# An antibody Fv against a Halobacteriales polyketide cyclase/dehydrase

## The starting interface

The starting design is an antibody Fv that lies across a helix, a patch of strands and a loop of its target, a polyketide cyclase/dehydrase from Halobacteriales. Nothing here has been tested at the bench: the structures and all effects on binding are computed predictions.

Target: MTLNPSETRIGELSFERTPDGPRLVVSREVDAAPAVVWNLLTDTHCWPEWGPSIVGVACEERFVRAGTRGHVRTVGGLELPFHVTECTDRRWTWRVAGVPATGHRVEPLREGCRVAFEVPPLAAAYTLVCWRALATIDQLARNA

Starting Fv: VH: DVQLQESGPSLVKPSQTLSLTCSVTGDSISNKYWSWIRKFPGNRLEYMGYVLSSFSKYYNPSLKSRISITRDTSKNQYYLDLNSVTTEDTATYYCANDYYQYWGQGTLVTVSA VL: DIVLTQSPATLSVTPGNSVSLSCRASQSVEDYLHWYQQKSHESPRLLIKYASTRESGIPSRFRGRGRGTRFRLSINSVETEDFGMYFCQQQFRNPETFGGGTKLEIK

The predicted pose of the binder on its target:
């Protein structure tokens, strides 16, 4: 398995207090404008492209906002309801099947941005999925 | 490079089903949304709908369940079926990716007895 | 459905002059408003996405602005290849809708 430089990409794992409580935060620097990455995170049509656990979305609103509701179809075939709980400039959060799920944010840098997923501590294993998602987001954003 | 190409009949009789194919090269259609748009005489554009899967699709209500958009990932193609056509469905039909960066060349379909 | 009204319907201009095209939405579409050019016998070409962001490869003479219900596309120093139809489109709410277009023609 031969991998390109993106696999040696510097990533970070930290523990942070967020508005939703303490979270494991998985992040990556991306050489793209913050707005480009934000569009990838908020456009439900992009979720199957970068979200390894999501194969489809059924939602009347294409771009998420606070209060957006819909369903996601997972790789295992489950169709789960979701509810976007917050969507402010550069950060959004949701509940999936009634349970607090990931947070998503973009932090501007001098050049590019830092993209982060906020993972509830009880779902720590999901950080592996988030790491893969970040690598894909990096690739998509640079090619946009 | 991503390329899209519409194909299908250019003449369809009223009450029949208009069936078109969009062939996509240079990218996989899997895990992405793909759209159909049509342009009527007089330069009016109408969004028809999109497809990712049977779970994740959207049809313009103006087409009143006459429309079906499906796909075949093994052929890297997606399809438009429009039932019970009338002369008012005469238009140039385009396939496009969901970000509208790539469009097919368009195919004129005339509905006439 | 969200109605997009474009004005003027036809705009005649001498190459080298600048023009501005209007798109008005019947309700707020925030910045989910895109602009397309379509020349005769060609497919639409994306110019501006999200009200103000130029698509890759689009000349800087094309500029978009607006938010909410009022949007404009400006073309500085129109060139001969710029003549054709211009459409706005919203993706804020399904179904997506297009404006009726503005024809840019040589004076």
């Amino acid at each position: 398995m031969t991998l390109n430089p993106s696999e040696t990409r510097i990533g970070e794992l930290s523990f942070e207090r967020t508005p939703d409580g303490p979270r494991l935060v998985v992040s990556r620097e991306v050489d793209a404008a913050p707005a480009v990455v934000w569009n990838l995170l908020t456009d439900t049509h992009c979720w199957p492209e970068w979200g390894p656990s999501i194969v489809g979305v059924a939602c009347e609103e294409r771009f998420v906002r606070a209060g957006t509701r819909g369903h996601v179809r997972t790789v295992g075939g489950l169709e789960l309801p979701f509810h976007v709980t917050e969507c402010t400039d550069r950060r959004w959060t949701w509940r999936v099947a009634g349970v607090p799920a990931t947070g998503h944010r973009v932090e501007p840098l001098r050049e590019g941005c830092r993209v982060a997923f906020e993972v509830p501590p009880l779902a720590a294993a999901y950080t592996l999925v988030c790491w893969r998602a970040l690598a894909t987001i990096d690739q998509l954003a640079r090619n946009a | 490079d991503v390329q899209l190409q519409e194909s299908g009949p250019s003449l369809v009789k009223p009450s029949q089903t208009l069936s078109l194919t969009c062939s996509v090269t240079g990218d996989s259609i899997s895990n992405k949304y793909w759209s159909w748009i049509r342009k009527f005489p007089g330069n009016r554009l109408e969004y028809m709908g999109y497809v990712l899967s049977s779970f994740s699709k959207y049809y313009n209500p103006s087409l009143k369940s006459r429309i079906s958009i499906t796909r075949d990932t093994s052929k890297n193609q997606y399809y438009l079926d429009l039932n019970s056509v009338t002369t008012e469905d005469t238009a140039t039909y385009y396939c496009a990716n969901d970000y509208y960066q790539y469009w097919g060349q368009g195919t004129l379909v005339t509905v006439s007895a | 459905d969200i109605v997009l009204t474009q004005s003027p319907a036809t705009l005649s201009v001498t190459p080298g002059n600048s023009v501005s095209l209007s798109c008005r939405a019947s309700q707020s579409v925030e910045d989910y408003l895109h602009w397309y050019q379509q020349k005769s016998h060609e497919s639409p070409r994306l110019l501006i996405k999200y009200a103000s962001t130029r698509e890759s490869g689009i000349p800087s003479r094309f500029r978009g602005r607006g938010r909410g219900t009022r949007f404009r596309l400006s073309i500085n120093s129109v060139e001969t290849e710029d003549f054709g139809m211009y459409f706005c489109q919203q993706q804020f709410r399904n179904p997506e809708t297009f404006g009726g277009g503005t024809k840019l023609e040589i004076k």

Numbering runs sequentially along each chain and follows no antibody scheme. On the target's helix, heavy-chain Tyr33, Tyr50 and Asp98 gather around His45, and heavy-chain Lys32 rests against Glu49. Heavy-chain Phe55 and Ser56 lie on the strands. On the target's loop, heavy-chain Asp98 pairs with Arg62, light-chain Tyr32 and Tyr50 meet Phe63, and light-chain Phe92 leans on Arg65.

Each step makes one or more swaps in the template, meaning the best design so far, and is judged against it.

## The helix, the strands and their margins

Step 1 combines heavy-chain Tyr99 to Asn with light-chain Phe92 to Leu, Arg93 to Lys and Glu96 to Arg, and is predicted to be very harmful. The variant has no dependable placement on the target. In the template, heavy-chain Tyr99 only grazes target Asp43, Cys46, Glu49 and Arg62, while light-chain Phe92 and Arg93 are by target Arg65. Light-chain Glu96 sits near target Arg62, so an arginine there could be repelled, but no one swap can be blamed.

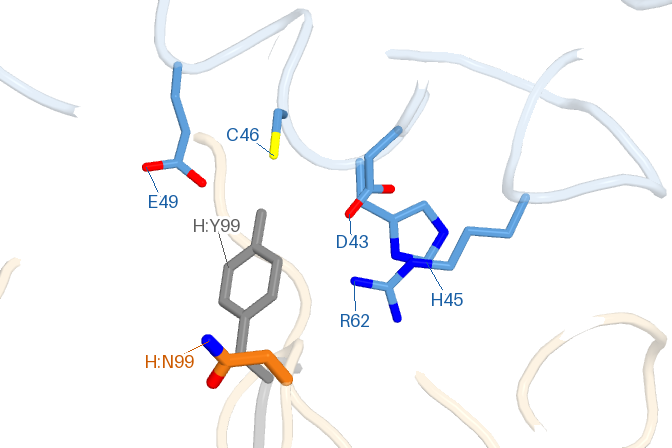
Heavy-chain Tyr99 to Asn, laid onto the template's pose near target Cys46, Glu49 and Arg62, with the old side chain gray, the new one orange and the target's residues blue. In every panel, a dashed line is a polar contact in that particular model; the text follows the consensus of the predictions, so the two can differ.

Step 2, heavy-chain Tyr33 to Ile, is predicted to be very harmful. The CDR-H1 tyrosine lies against target His45 and Pro48 and hydrogen-bonds to the backbone of target Val57, linking helix to strand. Isoleucine is shorter and has neither ring nor hydroxyl, which may be why no convincing pose emerges.

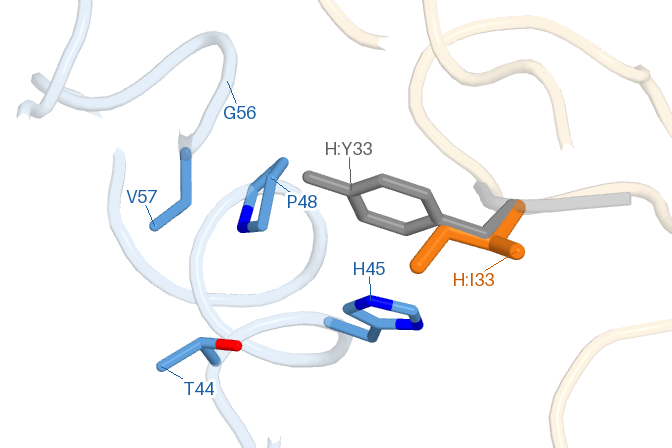
Heavy-chain Tyr33 to Ile, laid onto the template's pose near target His45, Pro48 and Val57.

In step 3, heavy-chain Phe55 to Met, the prediction is strongly harmful. This CDR-H2 ring spreads over target Gly56, Val57, Ala58, His71, Val72, Arg73 and Glu79. With methionine the placement becomes uncertain, suggesting that a flexible hydrophobic chain cannot stand in for a flat, rigid face.

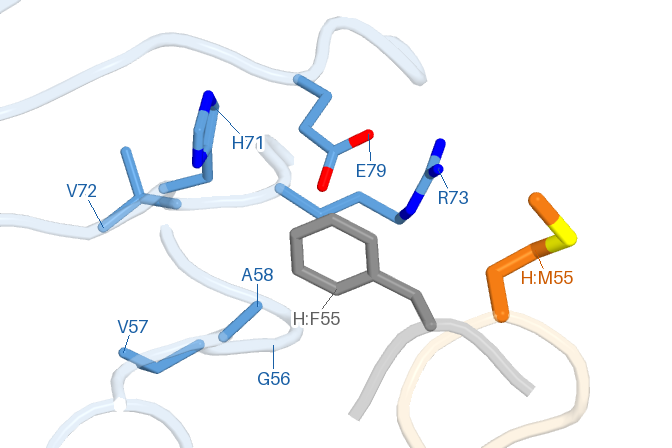
Heavy-chain Phe55 to Met, with target Gly56 to Ala58, His71 to Arg73 and Glu79.

Step 4 takes heavy-chain Tyr50 to Trp, Asp98 to Met and Tyr99 to Leu, plus light-chain Tyr50 to Val, and is predicted to be severely harmful. Heavy-chain Tyr50 and Asp98 both hydrogen-bond to target His45, and the aspartate also forms a salt bridge with target Arg62. Light-chain Tyr50 touches target Phe63. The swaps remove polar partners and aromatic surface together, and without a reliable pose their effects cannot be separated.

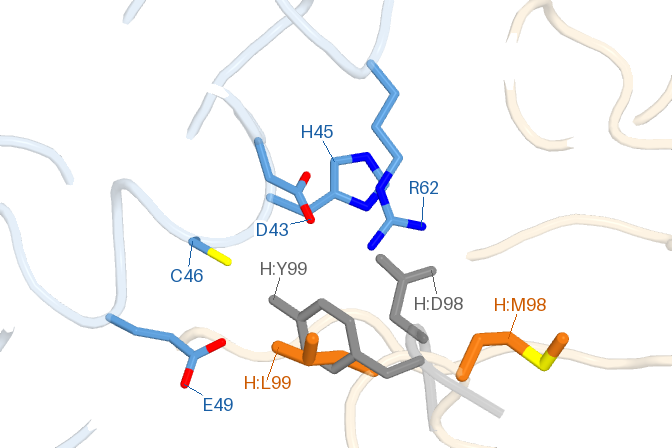
Heavy-chain Tyr99 to Leu and Asp98 to Met, laid onto the template's pose near target His45, Cys46 and Arg62.

Heavy-chain Phe55 to Asp, step 5, is predicted to be very harmful and leaves the pose unresolved. A small carboxylate would cover little of the strand surface. Target Arg73 is a potential charge partner, but target Glu79 is also close, and shedding water from the acid is probably costly.

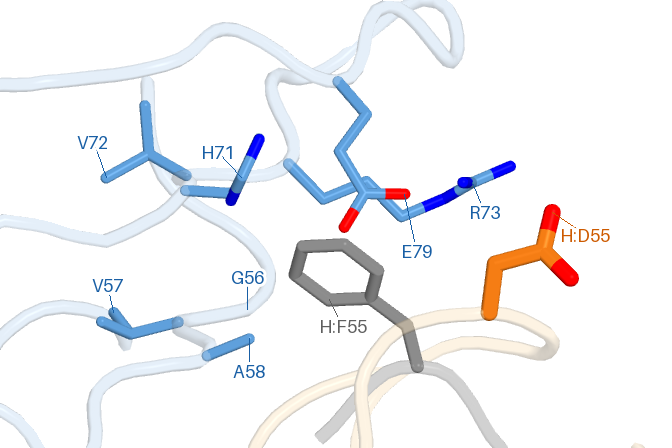
Heavy-chain Phe55 to Asp, with target Val57, His71, Arg73 and Glu79.

For step 6, heavy-chain Tyr33 to Asn, the predicted effect is very harmful. Again the Fv finds no definite seat. Asparagine can form hydrogen bonds, but it is probably too short to reach the backbone of target Val57 or to cover target His45 and Pro48.

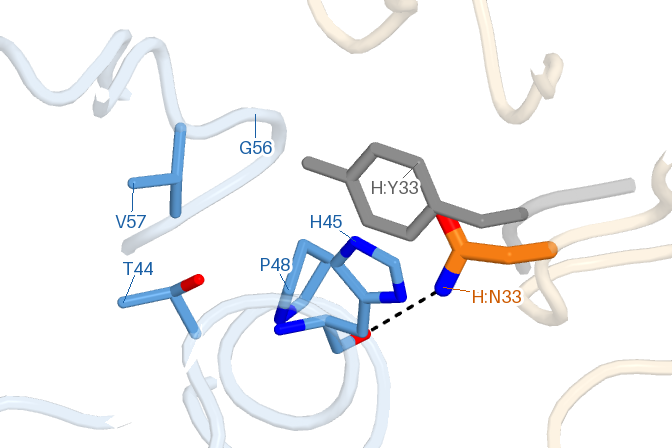
Heavy-chain Tyr33 to Asn, with target His45, Pro48 and Val57.

Step 7 makes heavy-chain Asn31 to Ile, Phe55 to Trp, Ser56 to Glu and Tyr99 to Gly, a set predicted to be highly harmful. Asn31 and Tyr99 only skim the target's helix, whereas Ser56 touches target Gly56 and hydrogen-bonds to the backbone of target Val57. Bulkier residues at heavy-chain 55 and 56 might crowd the strands, but there is no trustworthy pose to check, and tryptophan is not tested alone.

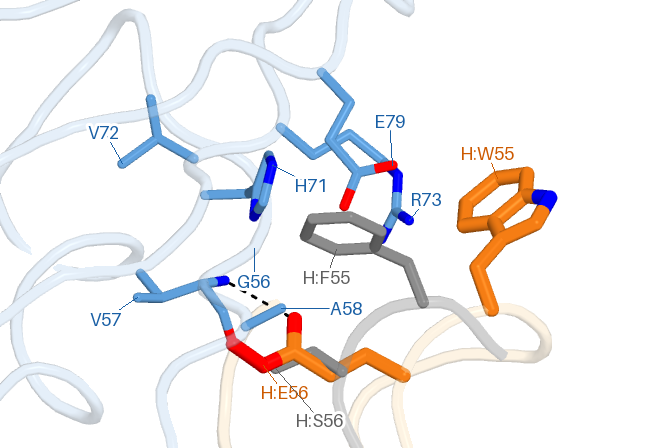
Heavy-chain Phe55 to Trp and Ser56 to Glu, with target Gly56, Val57, His71 and Arg73.

Step 8, heavy-chain Tyr33 to Phe, is predicted to be harmful, though less so than isoleucine or asparagine. The ring stays against target His45 but loses target Pro48 and the bond to target Val57. Elsewhere, heavy-chain Tyr50 loses its hydrogen bond to target His45, heavy-chain Asp98 its backbone bond to target Arg62, and light-chain Tyr50 its contact with target Phe63. The missing hydroxyl seems to help position the wider interface.

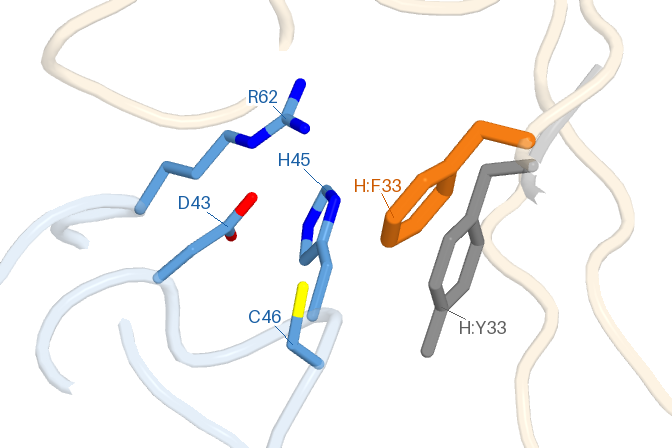
Heavy-chain Tyr33 to Phe, with the old binder laid onto the new pose near target His45, Cys46 and Arg62.

Step 9 joins heavy-chain Asn31 to Trp, Phe55 to Ser and Tyr99 to Arg with light-chain Tyr32 to Ser, and the combination is predicted to be very harmful. Serines replace the rings that lie on the target's strands and on its Phe63, while large residues arrive at the edge of its helix. No credible pose results. Losing heavy-chain Phe55 could be enough, judging by the single swaps there.

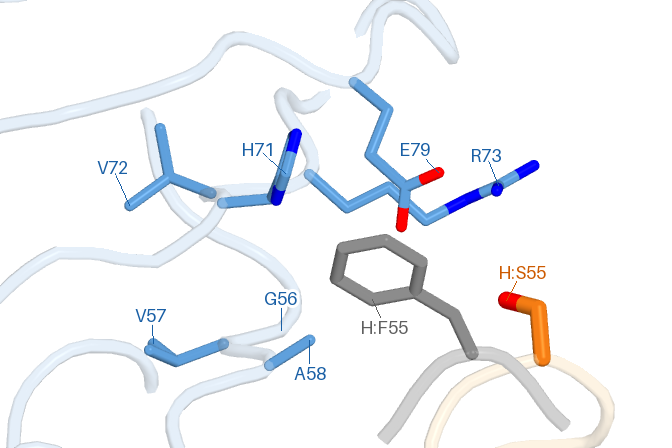
Heavy-chain Phe55 to Ser, with target Val57, Ala58, His71 and Arg73.

## Around target Arg62 and Phe63

Step 10, heavy-chain Asp98 to Asn, is predicted to be helpful. This CDR-H3 position keeps its packing and hydrogen bond with target His45 and its backbone bond to target Arg62, while the salt bridge to that arginine becomes a hydrogen bond. A neutral amide may be easier to bury, particularly with target Glu49 nearby, although the contacts alone do not explain the gain. The variant becomes the template.

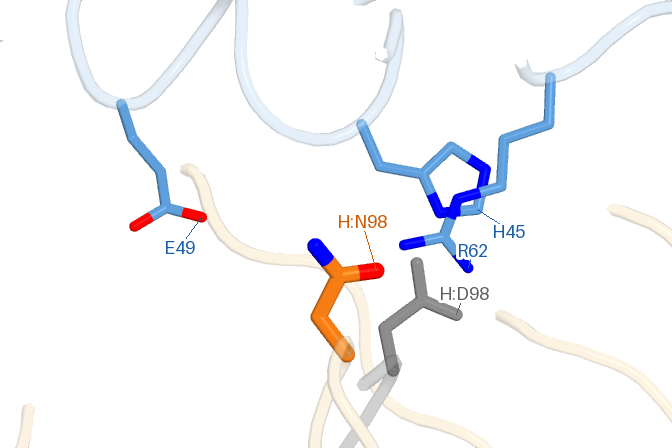
Heavy-chain Asp98 to Asn, with target His45, Glu49 and Arg62.

Light-chain Gln91 to Ile, step 11, is predicted to be helpful. The CDR-L3 glutamine only brushes target Arg62 and Phe63, whereas isoleucine settles against Phe63, plausibly a better match for that nonpolar ring. A salt bridge also appears between light-chain Glu30 and target Arg65. Ile91 joins heavy-chain Asn98 in the template.

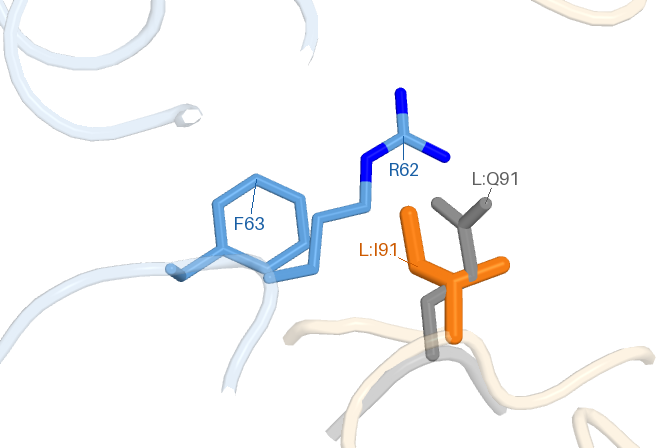
Light-chain Gln91 to Ile, with target Arg62 and Phe63.

## The heavy chain on the helix and strands

Step 12 brings heavy-chain Asn31 to Asp, Tyr33 to Asp, Tyr50 to Trp and Tyr99 to Lys, and is predicted to be very harmful. In this template Asn31 rests on target Pro48, and Tyr99 lies against target Cys46 and Glu49, hydrogen-bonding to the latter. The swaps also replace both tyrosines on target His45 and add acids near a helix that has its own. Any of these could contribute to the loss of a well-defined pose.

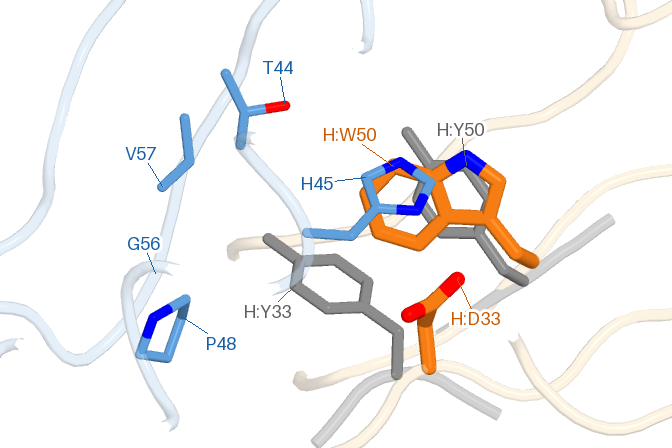
Heavy-chain Tyr33 to Asp and Tyr50 to Trp, with target His45, Pro48 and Val57.

Step 13 is heavy-chain Tyr33 to Arg, with a strongly harmful predicted effect. Arginine still touches target His45, but gives up target Pro48 and Val57 and puts its charge close to target Arg62. The Fv shifts: heavy-chain Phe55 leaves target Val72, and heavy-chain Asn98 loses its hydrogen bond to target His45 and its backbone bond to Arg62. Repulsion probably compounds the loss of the tyrosine.

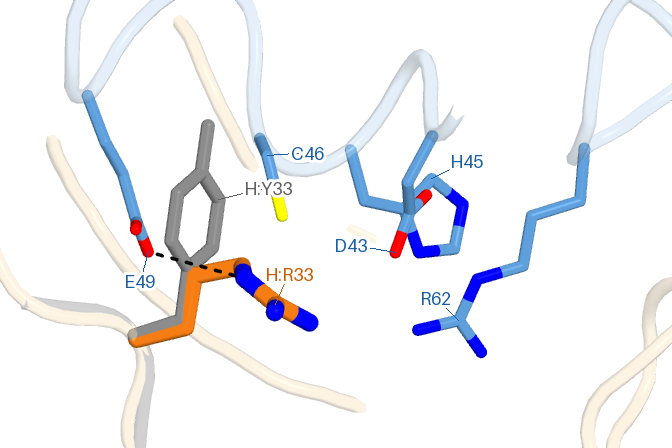
Heavy-chain Tyr33 to Arg, with the old binder laid onto the new pose near target His45, Glu49 and Arg62.

Step 14 tries heavy-chain Tyr33 to Phe on the newer template, where it is again predicted to be harmful. The ring now meets target His45 and Cys46, without the bond to target Val57, and the Fv moves. Heavy-chain Leu52 and Ser56 reach target Glu49 and Pro48 respectively, and light-chain Glu30 leans on target Arg65. That apparently does not make up for heavy-chain Lys32 leaving target Glu49 and heavy-chain Phe55 slipping off target Gly56 and Val57.

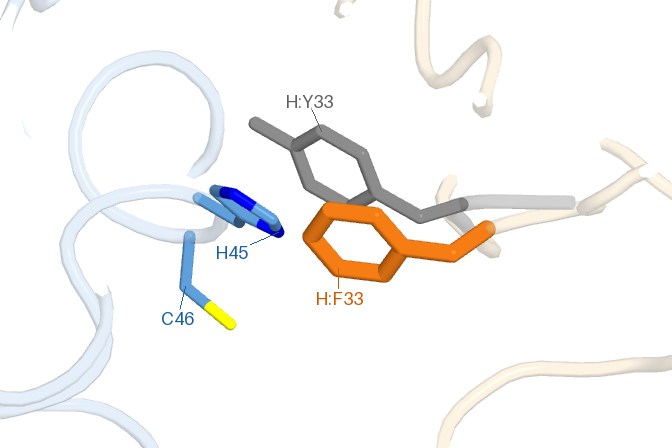
Heavy-chain Tyr33 to Phe, with the old binder laid onto the new pose near target His45 and Cys46.

Together, heavy-chain Phe55 to Glu, Asn98 to Ser and Tyr100 to Glu and light-chain Tyr50 to Phe, in step 15, are predicted to be very harmful. Heavy-chain Tyr100 has only a glancing contact with target Arg62, and light-chain Tyr50 lies against target Asn39 and Phe63. The likelier causes are an acid replacing the ring on the strands and a shorter side chain between target His45 and Arg62, but the pose is too uncertain to tell.

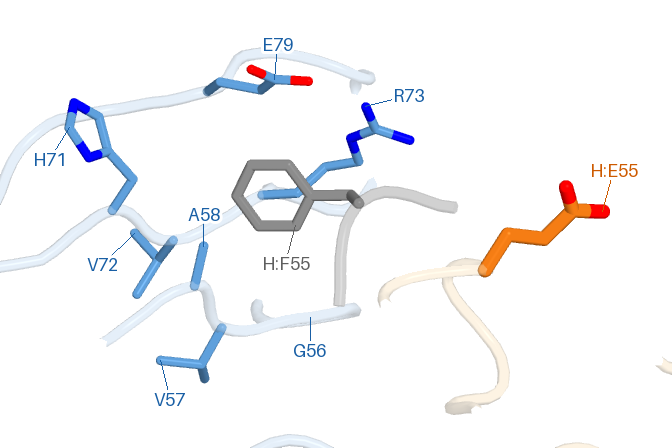
Heavy-chain Phe55 to Glu, laid onto the template's pose near target Val57, His71, Arg73 and Glu79.

## The target's loop and the strand edge

Step 16 combines heavy-chain Asn31 to Lys and Tyr58 to His with light-chain Glu30 to Asp and Phe92 to Gln, and is predicted to be helpful. Heavy-chain Lys31 only grazes target Pro48 and Glu49, and heavy-chain His58 just reaches target Glu60. Light-chain Asp30 preserves the salt bridge to target Arg65.

The larger change is in CDR-L3. Light-chain Gln92 still rests on target Arg65, but adds a backbone-to-backbone bond with target Arg62 and a hydrogen bond to the backbone of target Phe63. Light-chain Arg93 now lies against target Glu60, and light-chain Asn94 bonds to the backbone at target Cys59 and Glu60. In exchange, heavy-chain Tyr99 no longer packs against target Glu49, and light-chain Glu96 loses a salt bridge to target Arg62. Closer pairing of the loops may explain the gain, but no swap is isolated, and all four enter the template.

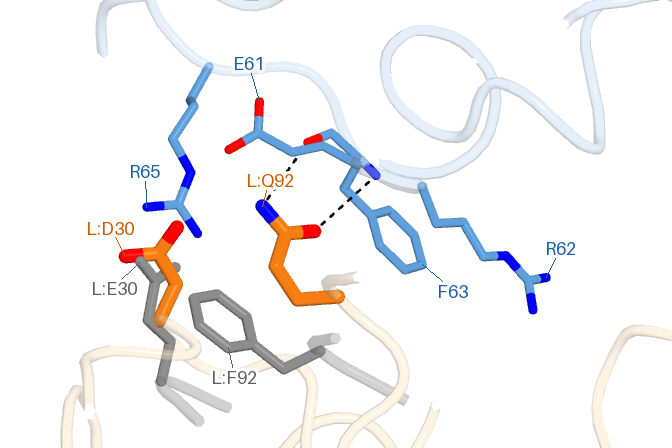
Light-chain Phe92 to Gln and Glu30 to Asp, with target Glu61, Arg62, Phe63 and Arg65.

Step 17, heavy-chain Ser53 to Asn, is predicted to be harmless, with no real gain. Serine has no steady target contact, while asparagine hydrogen-bonds to the backbone of target Val55. Heavy-chain Tyr33, however, loses its bond to target Val57, so one backbone bond may simply substitute for another. The template keeps Ser53.

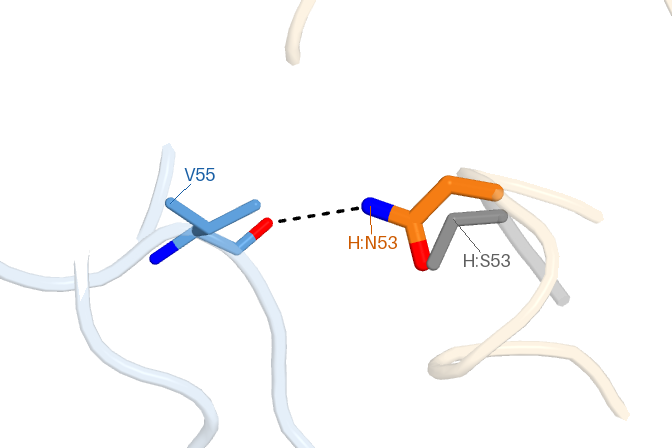
Heavy-chain Ser53 to Asn, with target Val55.

## What the target wants

The best design is the template from step 16, predicted to bind far better than the start and with a confidently modelled interface. It carries heavy-chain Lys31, His58 and Asn98 and light-chain Asp30, Ile91 and Gln92.

Final Fv: VH: DVQLQESGPSLVKPSQTLSLTCSVTGDSISKKYWSWIRKFPGNRLEYMGYVLSSFSKHYNPSLKSRISITRDTSKNQYYLDLNSVTTEDTATYYCANNYYQYWGQGTLVTVSA VL: DIVLTQSPATLSVTPGNSVSLSCRASQSVDDYLHWYQQKSHESPRLLIKYASTRESGIPSRFRGRGRGTRFRLSINSVETEDFGMYFCQQIQRNPETFGGGTKLEIK

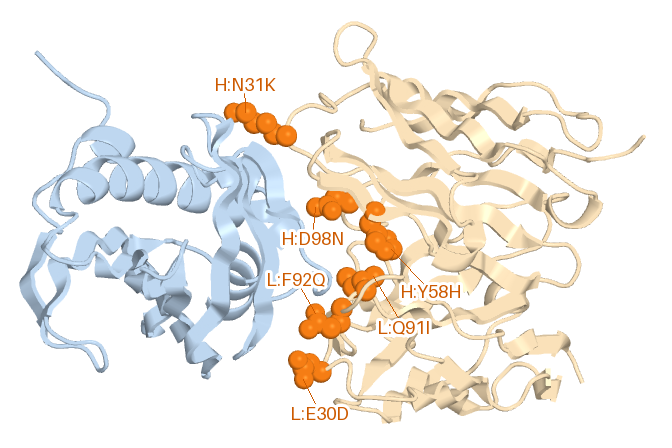
The final complex, with the target pale blue, the binder pale orange and side chains that differ from the start as orange spheres.

On the helix and strands, the predictions favor keeping two aromatic anchors. Heavy-chain Tyr33 appears to need both its ring, against target His45, and its hydroxyl, which reaches the backbone of target Val57. Heavy-chain Phe55 supplies a flat face for the strands, with heavy-chain Ser56 bonding beside it. Between target His45 and Arg62, they prefer a neutral amide to an acid at heavy-chain 98.

On the loop, they favor hydrophobic company for target Phe63, with isoleucine at light-chain 91 alongside light-chain Tyr32 and Tyr50. The best design also offers complementary charges, light-chain Asp30 for target Arg65 and light-chain Arg93 for target Glu61, and backbone hydrogen bonds from light-chain Gln92 and Asn94, though their separate contributions are untested.

The predictions argue against smaller or nonpolar replacements at heavy-chain 33, a positive charge there near target Arg62, and flexible or acidic side chains at heavy-chain 55. They also favor caution over any new contact that comes at the expense of those anchors.